# Antibody substitutions at the interface with FlgC

The target is the flagellar basal-body rod protein FlgC from Planctomycetota.

Target sequence: MDPIEISAAGLRAQRARMDLIAANLANGDTTSARTEVRDGEVRHVPFRRKLAVLLEGAGGLPVVTVVEDRSEFRAESRPGHPHASAAGTVLFPNVDPMVEMVDMMAASRAYEANLTAVEVAKSMHQSALRILG

Starting antibody Fv, numbered sequentially along each chain: VH: DVQLQESGPSLVKPSQTLSLTCSVTGDSVKSGLWSWIRKFPGNRLEYMGYVYGKRNREYNPSLKSRISITRDTSKNQYYLDLNSVTTEDTATYYCANPISDYWGQGTLVTVSA VL: DIVLTQSPATLSVTPGNSVSLSCRASQSVSYALHWYQQKSHESPRLLIKAADIRDSGIPSRFSGSGSGTDFTLSINSVETEDFGMYFCQQSYNSGYTFGGGTKLEIK

Predicted complex (target, then binder):
Amino acid sequence: MDPIEISAAGLRAQRARMDLIAANLANGDTTSARTEVRDGEVRHVPFRRKLAVLLEGAGGLPVVTVVEDRSEFRAESRPGHPHASAAGTVLFPNVDPMVEMVDMMAASRAYEANLTAVEVAKSMHQSALRILG
Amino acid sequence: DVQLQESGPSLVKPSQTLSLTCSVTGDSVKSGLWSWIRKFPGNRLEYMGYVYGKRNREYNPSLKSRISITRDTSKNQYYLDLNSVTTEDTATYYCANPISDYWGQGTLVTVSA
Amino acid sequence: DIVLTQSPATLSVTPGNSVSLSCRASQSVSYALHWYQQKSHESPRLLIKAADIRDSGIPSRFSGSGSGTDFTLSINSVETEDFGMYFCQQSYNSGYTFGGGTKLEIK
């Protein structure tokens, strides 16, 4: 696999990571992403934070898989809220906008690094072709 | 080389708990995504769930009330517990890290009334 | 849950011919789609990861393509050793799923 293809795989991985972070930010207040029936009552389950995990196999290229962050939801008492339980409790996503923004900056820097690597590889190819023939 | 080996009963009665162990050599269960996958008669595969790191456990929604996947890093093993089994849980069970292409040889578990 | 629909369910081919297997996702899985081969009495074997990346040691006659919802596994010049089941699997949603499989059989 040539250097340009390797860097292109890295770009795809970082793009997928940024998309997941953006989805986390967009859903930071989504108190009902699905519903469950538990003990005969409808319960609202909020959006759960998603993580991009980069795994490598024998080939050495990163593969993005998605896992959910299993940290606890944030519970708040808000009787009368349309998604409140019988006890008046609303669950909010386990998404911290500041953490997501820091993660977005890191992913953006990694993306830019892959772009730079593509640009360098292309420049080296052009330099090799500069030979007048 | 990484090797995975399933162990546990080959016959379980309905309503009991199916418990399987995966012993891993050549890699650590502390990191990576370690899974249970089963193959039903008729060649259908089902991704049952996985453990990832210290906190992350994800289960197939169809199994969520009955399944637990845990690990023991001191023994370098991870486990499947499937409660309240029925004959429809008869399958070959694999432990695996599929993206790394690590698979156990599979163990046939029959649930018979 | 993301449903992966594989087609055709069975594909009969004469060795030497080329085939394509389809996997369609009910919603986007980006590039997080993987292809496995399983022969009778064997464990699954990873062929293609992340839509189009061949795993180490996989023959070049296998290739993958697609992104989002539509994916294809292509086998150029099928060999007798290629017969068996082929499954796609997504790892984009935390409820990972397999497709129903395609059986590749001789003629």
């Amino acid at each position: 696999m040539d250097p340009i293809e390797i860097s292109a795989a890295g770009l795809r991985a970082q793009r997928a990571r940024m998309d997941l972070i953006a989805a986390n930010l967009a859903n930071g207040d989504t108190t009902s992403a699905r519903t469950e029936v538990r003990d005969g009552e409808v319960r609202h389950v909020p959006f759960r934070r998603k993580l991009a995990v980069l795994l490598e196999g024998a080939g050495g290229l990163p593969v993005v898989t998605v896992v959910e962050d299993r940290s606890e939801f944030r519970a708040e008492s808000r009787p009368g809220h349309p998604h409140a339980s019988a006890a008046g409790t609303v669950l909010f996503p386990n998404v911290d906008p500041m953490v997501e923004m820091v993660d977005m900056m890191a992913a953006s820097r990694a993306y830019e690094a892959n772009l730079t690597a593509v640009e360098v590889a292309k420049s080296m190819h052009q330099s090799a072709l500069r030979i007048l023939g | 080389d990484v090797q995975l080996q399933e162990s546990g009963p080959s016959l379980v009665k309905p309503s009991q708990t199916l418990s399987l162990t995966c012993s891993v050599t050549g890699d650590s269960v502390k990191s990576g995504l370690w899974s249970w996958i089963r193959k039903f008669p008729g060649n259908r595969l089902e991704y049952m769930g996985y453990v990832y790191g210290k906190r992350n456990r994800e289960y197939n929604p169809s199994l969520k009330s009955r399944i637990s996947i845990t690990r023991d890093t001191s023994k370098n093993q991870y486990y499947l517990d499937l409660n309240s089994v029925t004959t429809e849980d008869t399958a070959t069970y694999y432990c695996a890290n599929p993206i790394s292409d690590y698979w156990g040889q599979g163990t046939l578990v029959t649930v018979s009334a | 849950d993301i449903v992966l629909t594989q087609s055709p369910a069975t594909l009969s081919v004469t060795p030497g011919n080329s085939v394509s297997l389809s996997c369609r996702a009910s919603q986007s899985v980006s590039y997080a789609l993987h292809w496995y081969q399983q022969k009778s009495h064997e464990s699954p074997r990873l062929l293609i990861k992340a839509a189009d990346i061949r795993d180490s040691g996989i023959p070049s006659r296998f290739s993958g393509s697609g992104s989002g919802t539509d994916f294809t596994l292509s086998i150029n010049s099928v060999e007798t050793e290629d017969f068996g089941m082929y499954f796609c699997q997504q790892s984009y949603n935390s409820g990972y799923t397999f497709g129903g499989g395609t059986k590749l059989e001789i003629k």

All structures and changes in binding described here are computed by a model that rates predicted interfaces, and none is measured.

## CDR-L3 and CDR-H2

The first mutant, light-chain Y96I in CDR-L3, is predicted to impair binding greatly. In the starting design, which serves as the template, Y96 lies against V66 in a target strand and hydrogen-bonds to its backbone. Isoleucine is shorter and has no hydroxyl, so it cannot make that bond. The mutant cannot be placed reliably on the target.

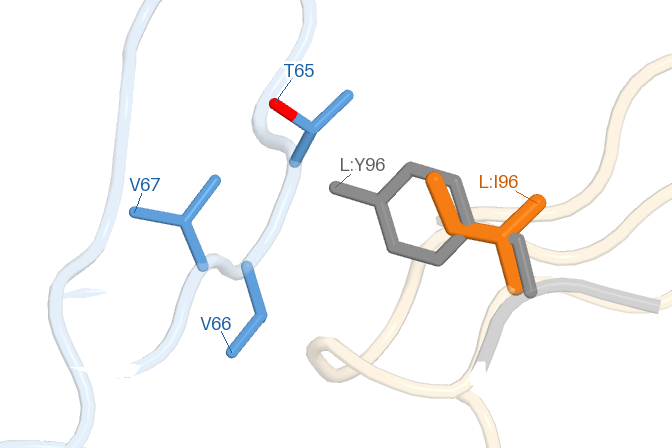
Light-chain Y96I overlaid on the template's pose near target T65, V66 and V67, with the old side chain gray, the new one orange and target residues blue. Only one of the repeated predictions is pictured each time, with dashes for its possible hydrogen bonds; the description keeps to bonds found in a majority of the models.

Heavy-chain E58D, in CDR-H2, brings a predicted gain. The glutamate forms a salt bridge with target R70 but also sits near the like charge of target E68. The shorter aspartate gives up the bridge and rests against E68, while heavy-chain Y50 gains a hydrogen bond to the E68 backbone. That bond may outweigh the lost bridge, although the charge repulsion remains. This mutant becomes the template.

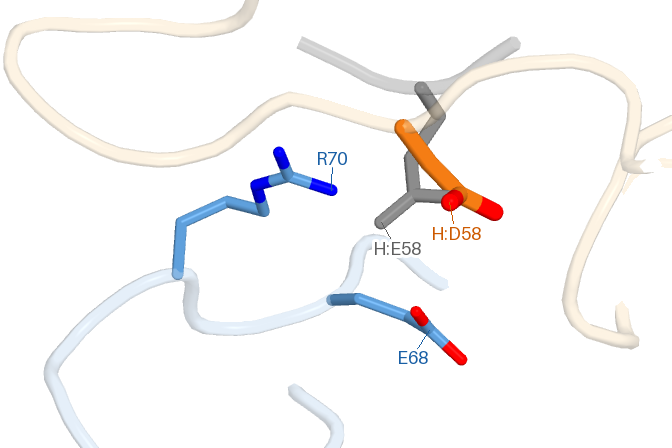
Heavy-chain E58D beside target E68 and R70.

Light-chain Y92V, back in CDR-L3, is inferior by the score. The tyrosine packs against target V66, which the small valine only grazes.

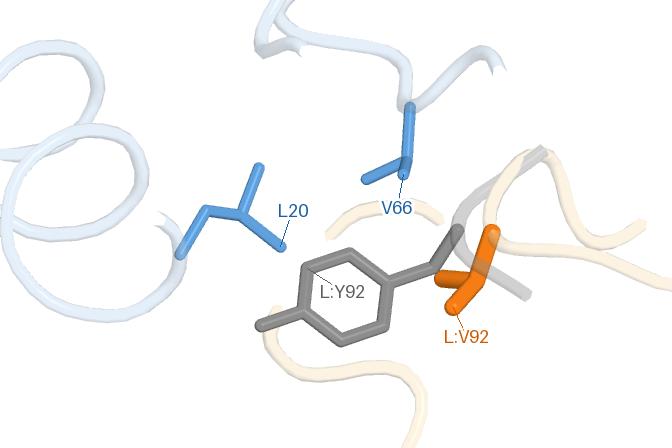
Light-chain Y92V with target L20 and V66.

With light-chain Y92L, the predicted effect is also negative. Leucine keeps the packing against V66, so contact alone does not explain the loss. Together, these mutants suggest that a broad aromatic ring fits here better than a branched aliphatic side chain.

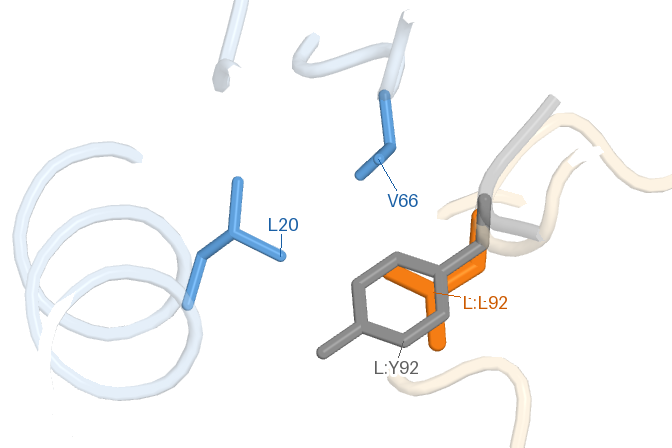
Light-chain Y92L near target L20 and V66.

Light-chain Y96L gives a large predicted loss. In the current template, Y96 hydrogen-bonds to target T65 as well as to the V66 backbone, and still packs on V66. Leucine offers hydrophobic bulk without a polar tip, and no dependable pose emerges.

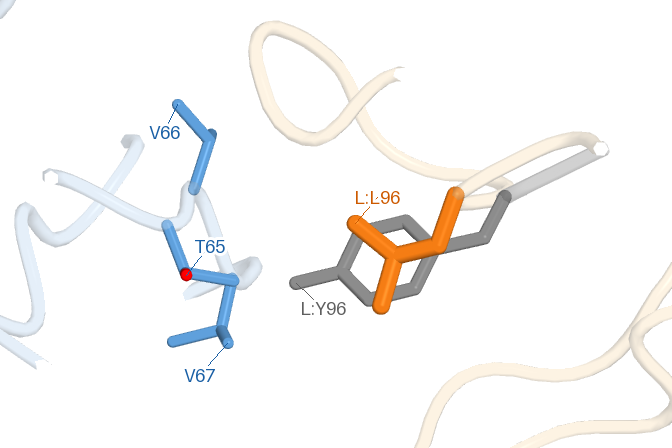
Light-chain Y96L alongside target T65, V66 and V67.

Light-chain Y96S is predicted to impair binding too, though less severely, and its placement is again uncertain. Serine has a hydroxyl, but probably holds it too close to the antibody's backbone to reach the strand. Tyrosine seems to suit this position because it combines reach, packing and hydrogen bonding.

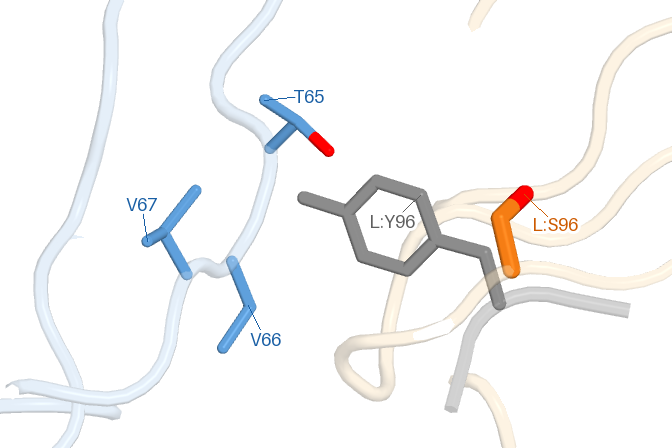
Light-chain Y96S facing target T65, V66 and V67.

For light-chain S94N, the predicted effect is neutral. The serine in CDR-L3 hydrogen-bonds to target E68, whereas asparagine makes only glancing contact. That bond apparently contributes little, and the template keeps its serine.

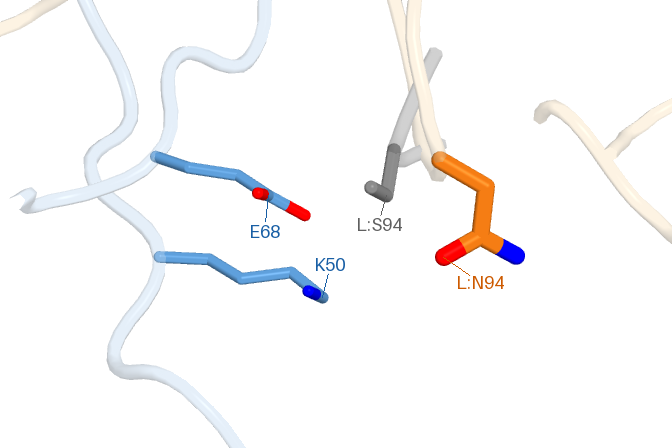
Light-chain S94N with target K50 and E68.

## CDR-H1, CDR-H2 and the light-chain loops

Heavy-chain L33F + light-chain Y96G is far inferior by the score. L33, in CDR-H1, lightly brushes target L55, T65 and V67, and phenylalanine adds bulk there. Glycine removes the side chain through which Y96 bonds to the strand. The model finds no convincing pose, and this mutant alone cannot separate the two effects.

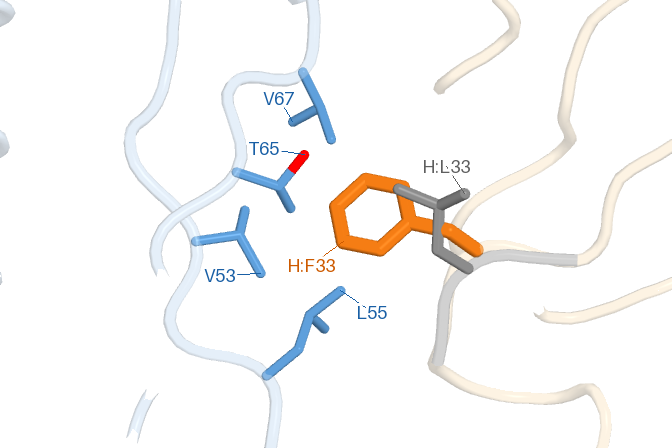
Heavy-chain L33F overlaid on the template's pose near target V53, L55, T65 and V67.

On its own, heavy-chain L33F still produces a large predicted loss, again without a settled pose. Leucine's light contacts might suggest room to fill, but the space is probably too tight or wrongly shaped for a rigid ring.

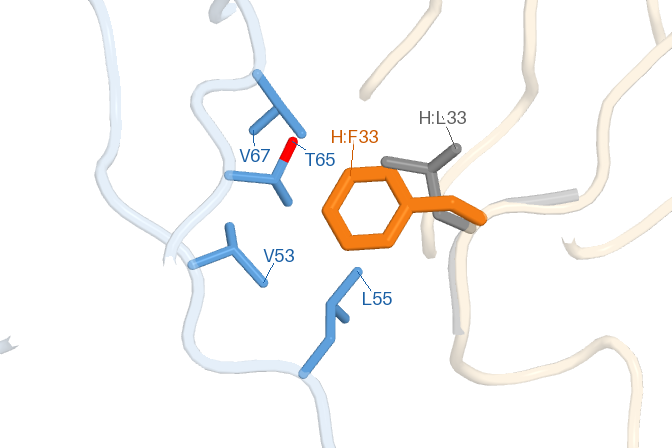
Heavy-chain L33F as a single substitution, superimposed on the template's pose among target V53, L55, T65 and V67.

Heavy-chain Y52W + R57K, both in CDR-H2, is predicted to impair binding severely. In the template, Y52 covers target V53 and V67, and R57 lies against target R70. Tryptophan enlarges the ring, while lysine keeps the charge but lacks arginine's flat guanidinium group. With no trustworthy pose, either change could be responsible.

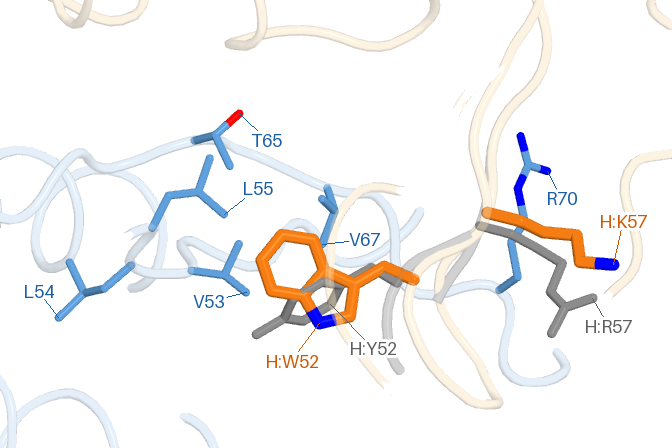
Heavy-chain Y52W + R57K with target V53, L54, L55, T65, V67 and R70.

The predicted effect of heavy-chain Y50L + light-chain Y31Q is strongly negative. Y50, in CDR-H2, packs on target V67 and bonds to the E68 backbone, while Y31, in CDR-L1, leans on R12 in a target helix. Both rings disappear, and leucine cannot supply the hydrogen bond. The resulting pose is uncertain, as is each substitution's share of the loss.

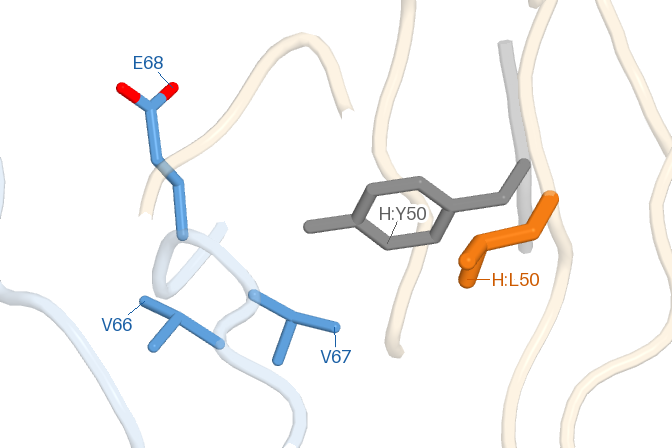
Heavy-chain Y50L near target V66, V67 and E68.

Heavy-chain Y52T leads to a large predicted loss and cannot be positioned with confidence. Threonine is probably too short to span target V53 and V67 as tyrosine does, which suggests that this hydrophobic patch needs broad cover.

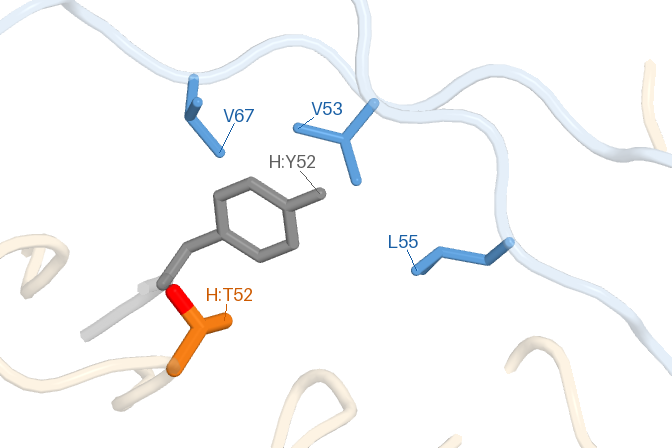
Heavy-chain Y52T opposite target V53, L55 and V67.

## CDR-L1 and the CDR3 loops

Light-chain A32Y, in CDR-L1, is predicted to improve binding greatly. Alanine scarcely reaches target V64, but tyrosine lies along V64, T65 and V66, plausibly burying a largely nonpolar stretch of the strand.

Other contacts shift with it. Heavy-chain N56 gains a hydrogen bond to the backbone of target R70, and light-chain K49 gains one to that of L61. Heavy-chain I99 trades target V63 for T65. Heavy-chain D58 is no longer close to the charge of E68, although heavy-chain Y50 loses its bond to that residue. The mutant, carrying E58D and A32Y, is the new template.

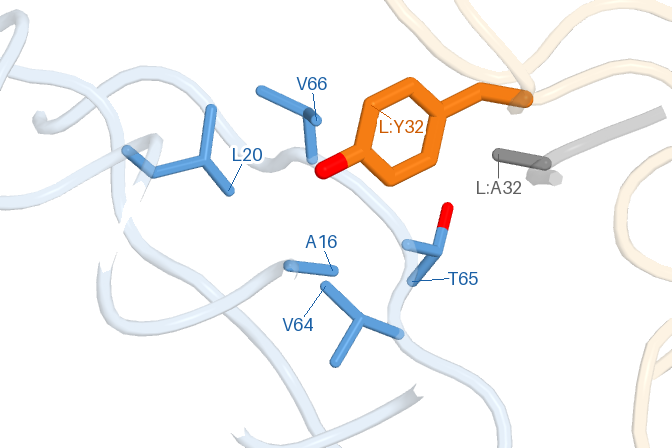
Light-chain A32Y with target A16, L20, V64, T65 and V66.

Light-chain Y31V + N93F is superior by the score. In this template Y31 has no persistent target contact, and N93, in CDR-L3, only skims target K50. Neither replacement touches the target steadily, and light-chain A50 loses its packing on target V63. The contacts do not explain the gain, and neither substitution can be credited alone. Both are carried forward.

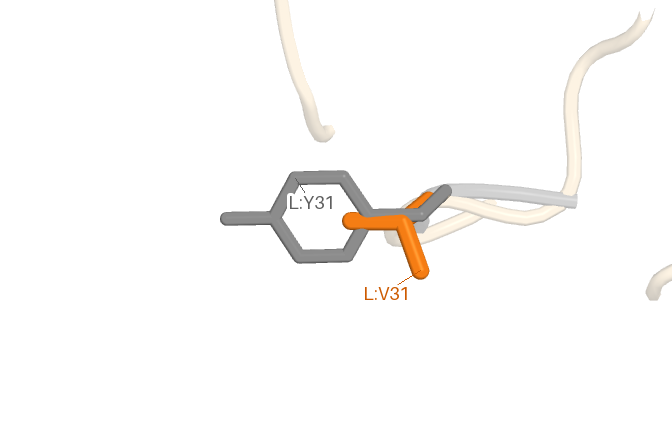
Light-chain Y31V, with no target residue close enough to be drawn.

Light-chain Y32E causes a large predicted loss. The tyrosine now contacts L20 in a target helix along with V64, T65 and V66, and glutamate retains only V66. Light-chain Y92 picks up packing on target L20 and a backbone hydrogen bond to K50, but heavy-chain N56 loses its bond to R70 and I99 leaves T65. A charged group probably suits this nonpolar surface poorly, and, like alanine, glutamate covers little of it.

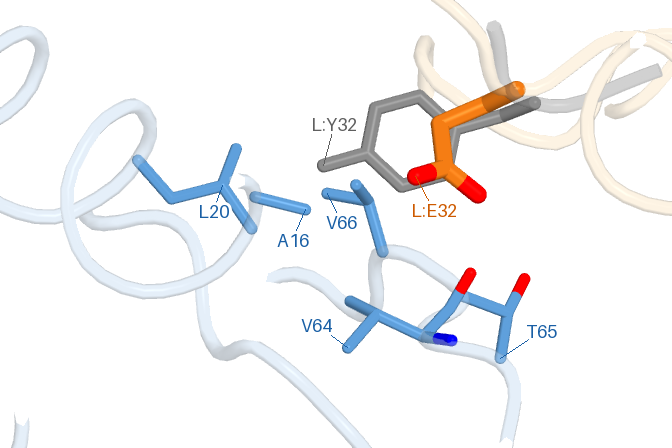
Light-chain Y32E among target A16, L20, V64, T65 and V66.

Heavy-chain Y102N + light-chain Y96S is far inferior by the score. Y102, in CDR-H3, grazes the target loop at E56, G57 and A58, and Y96 bonds to T65 and V66. Neither new residue holds a steady contact. Light-chain S91 also loses its backbone hydrogen bonds with T65 and V66, and S94 comes away from E68.

Heavy-chain Y52 gains packing on target V67, but heavy-chain D58 and K64 approach the like charges of target E68 and R34, respectively. The loosening of CDR-L3 fits the earlier Y96S result, though Y102N may contribute.

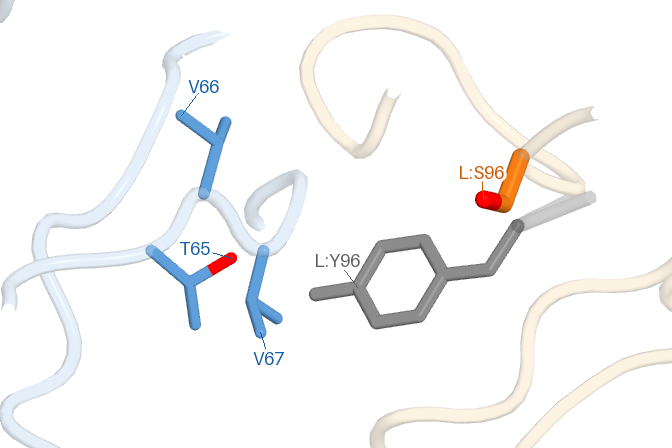
Light-chain Y96S beside target T65, V66 and V67.

## The interface as a whole

The best design combines heavy-chain E58D with light-chain Y31V, A32Y and N93F. It has a confidently modelled interface and a large predicted gain in binding over the start.

Final sequence: VH: DVQLQESGPSLVKPSQTLSLTCSVTGDSVKSGLWSWIRKFPGNRLEYMGYVYGKRNRDYNPSLKSRISITRDTSKNQYYLDLNSVTTEDTATYYCANPISDYWGQGTLVTVSA VL: DIVLTQSPATLSVTPGNSVSLSCRASQSVSVYLHWYQQKSHESPRLLIKAADIRDSGIPSRFSGSGSGTDFTLSINSVETEDFGMYFCQQSYFSGYTFGGGTKLEIK

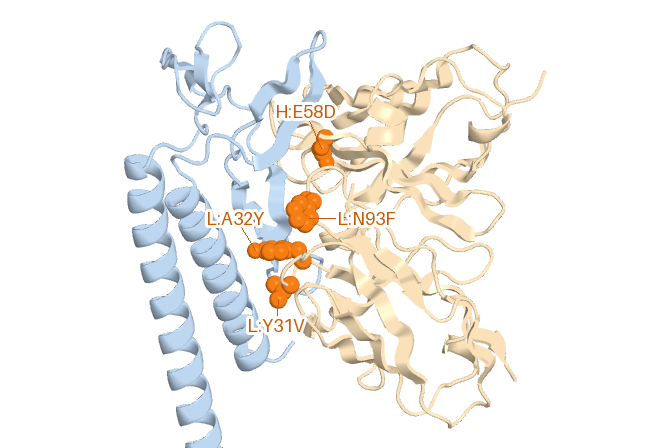
The final complex, with the target pale blue, the antibody pale orange and side chains that differ from the start as orange spheres.

The predictions favor a binder that grips the target strand from V64 to V67 with both aromatic packing and hydrogen bonds. On the light chain, that means tyrosine at 32 to cover the strand and L20, tyrosine at 92 against V66, and tyrosine at 96 to reach T65 and the V66 backbone. Light-chain S91 adds backbone pairing, while position 94 accepts serine or asparagine.

On the heavy chain, the predictions favor keeping Y52 over target V53 and L33 against L55. Y50 on V67 also looks worth keeping, though it is never changed alone. Aspartate is preferred to glutamate at 58, even at the cost of a salt bridge.

The changes to avoid are aliphatic or small replacements for light-chain Y92 and Y96, an acid at light-chain 32, a short side chain at heavy-chain 52 and phenylalanine at heavy-chain 33. A loose contact does not always mean spare room: an added ring is favored at light-chain 32 but disfavored at heavy-chain 33.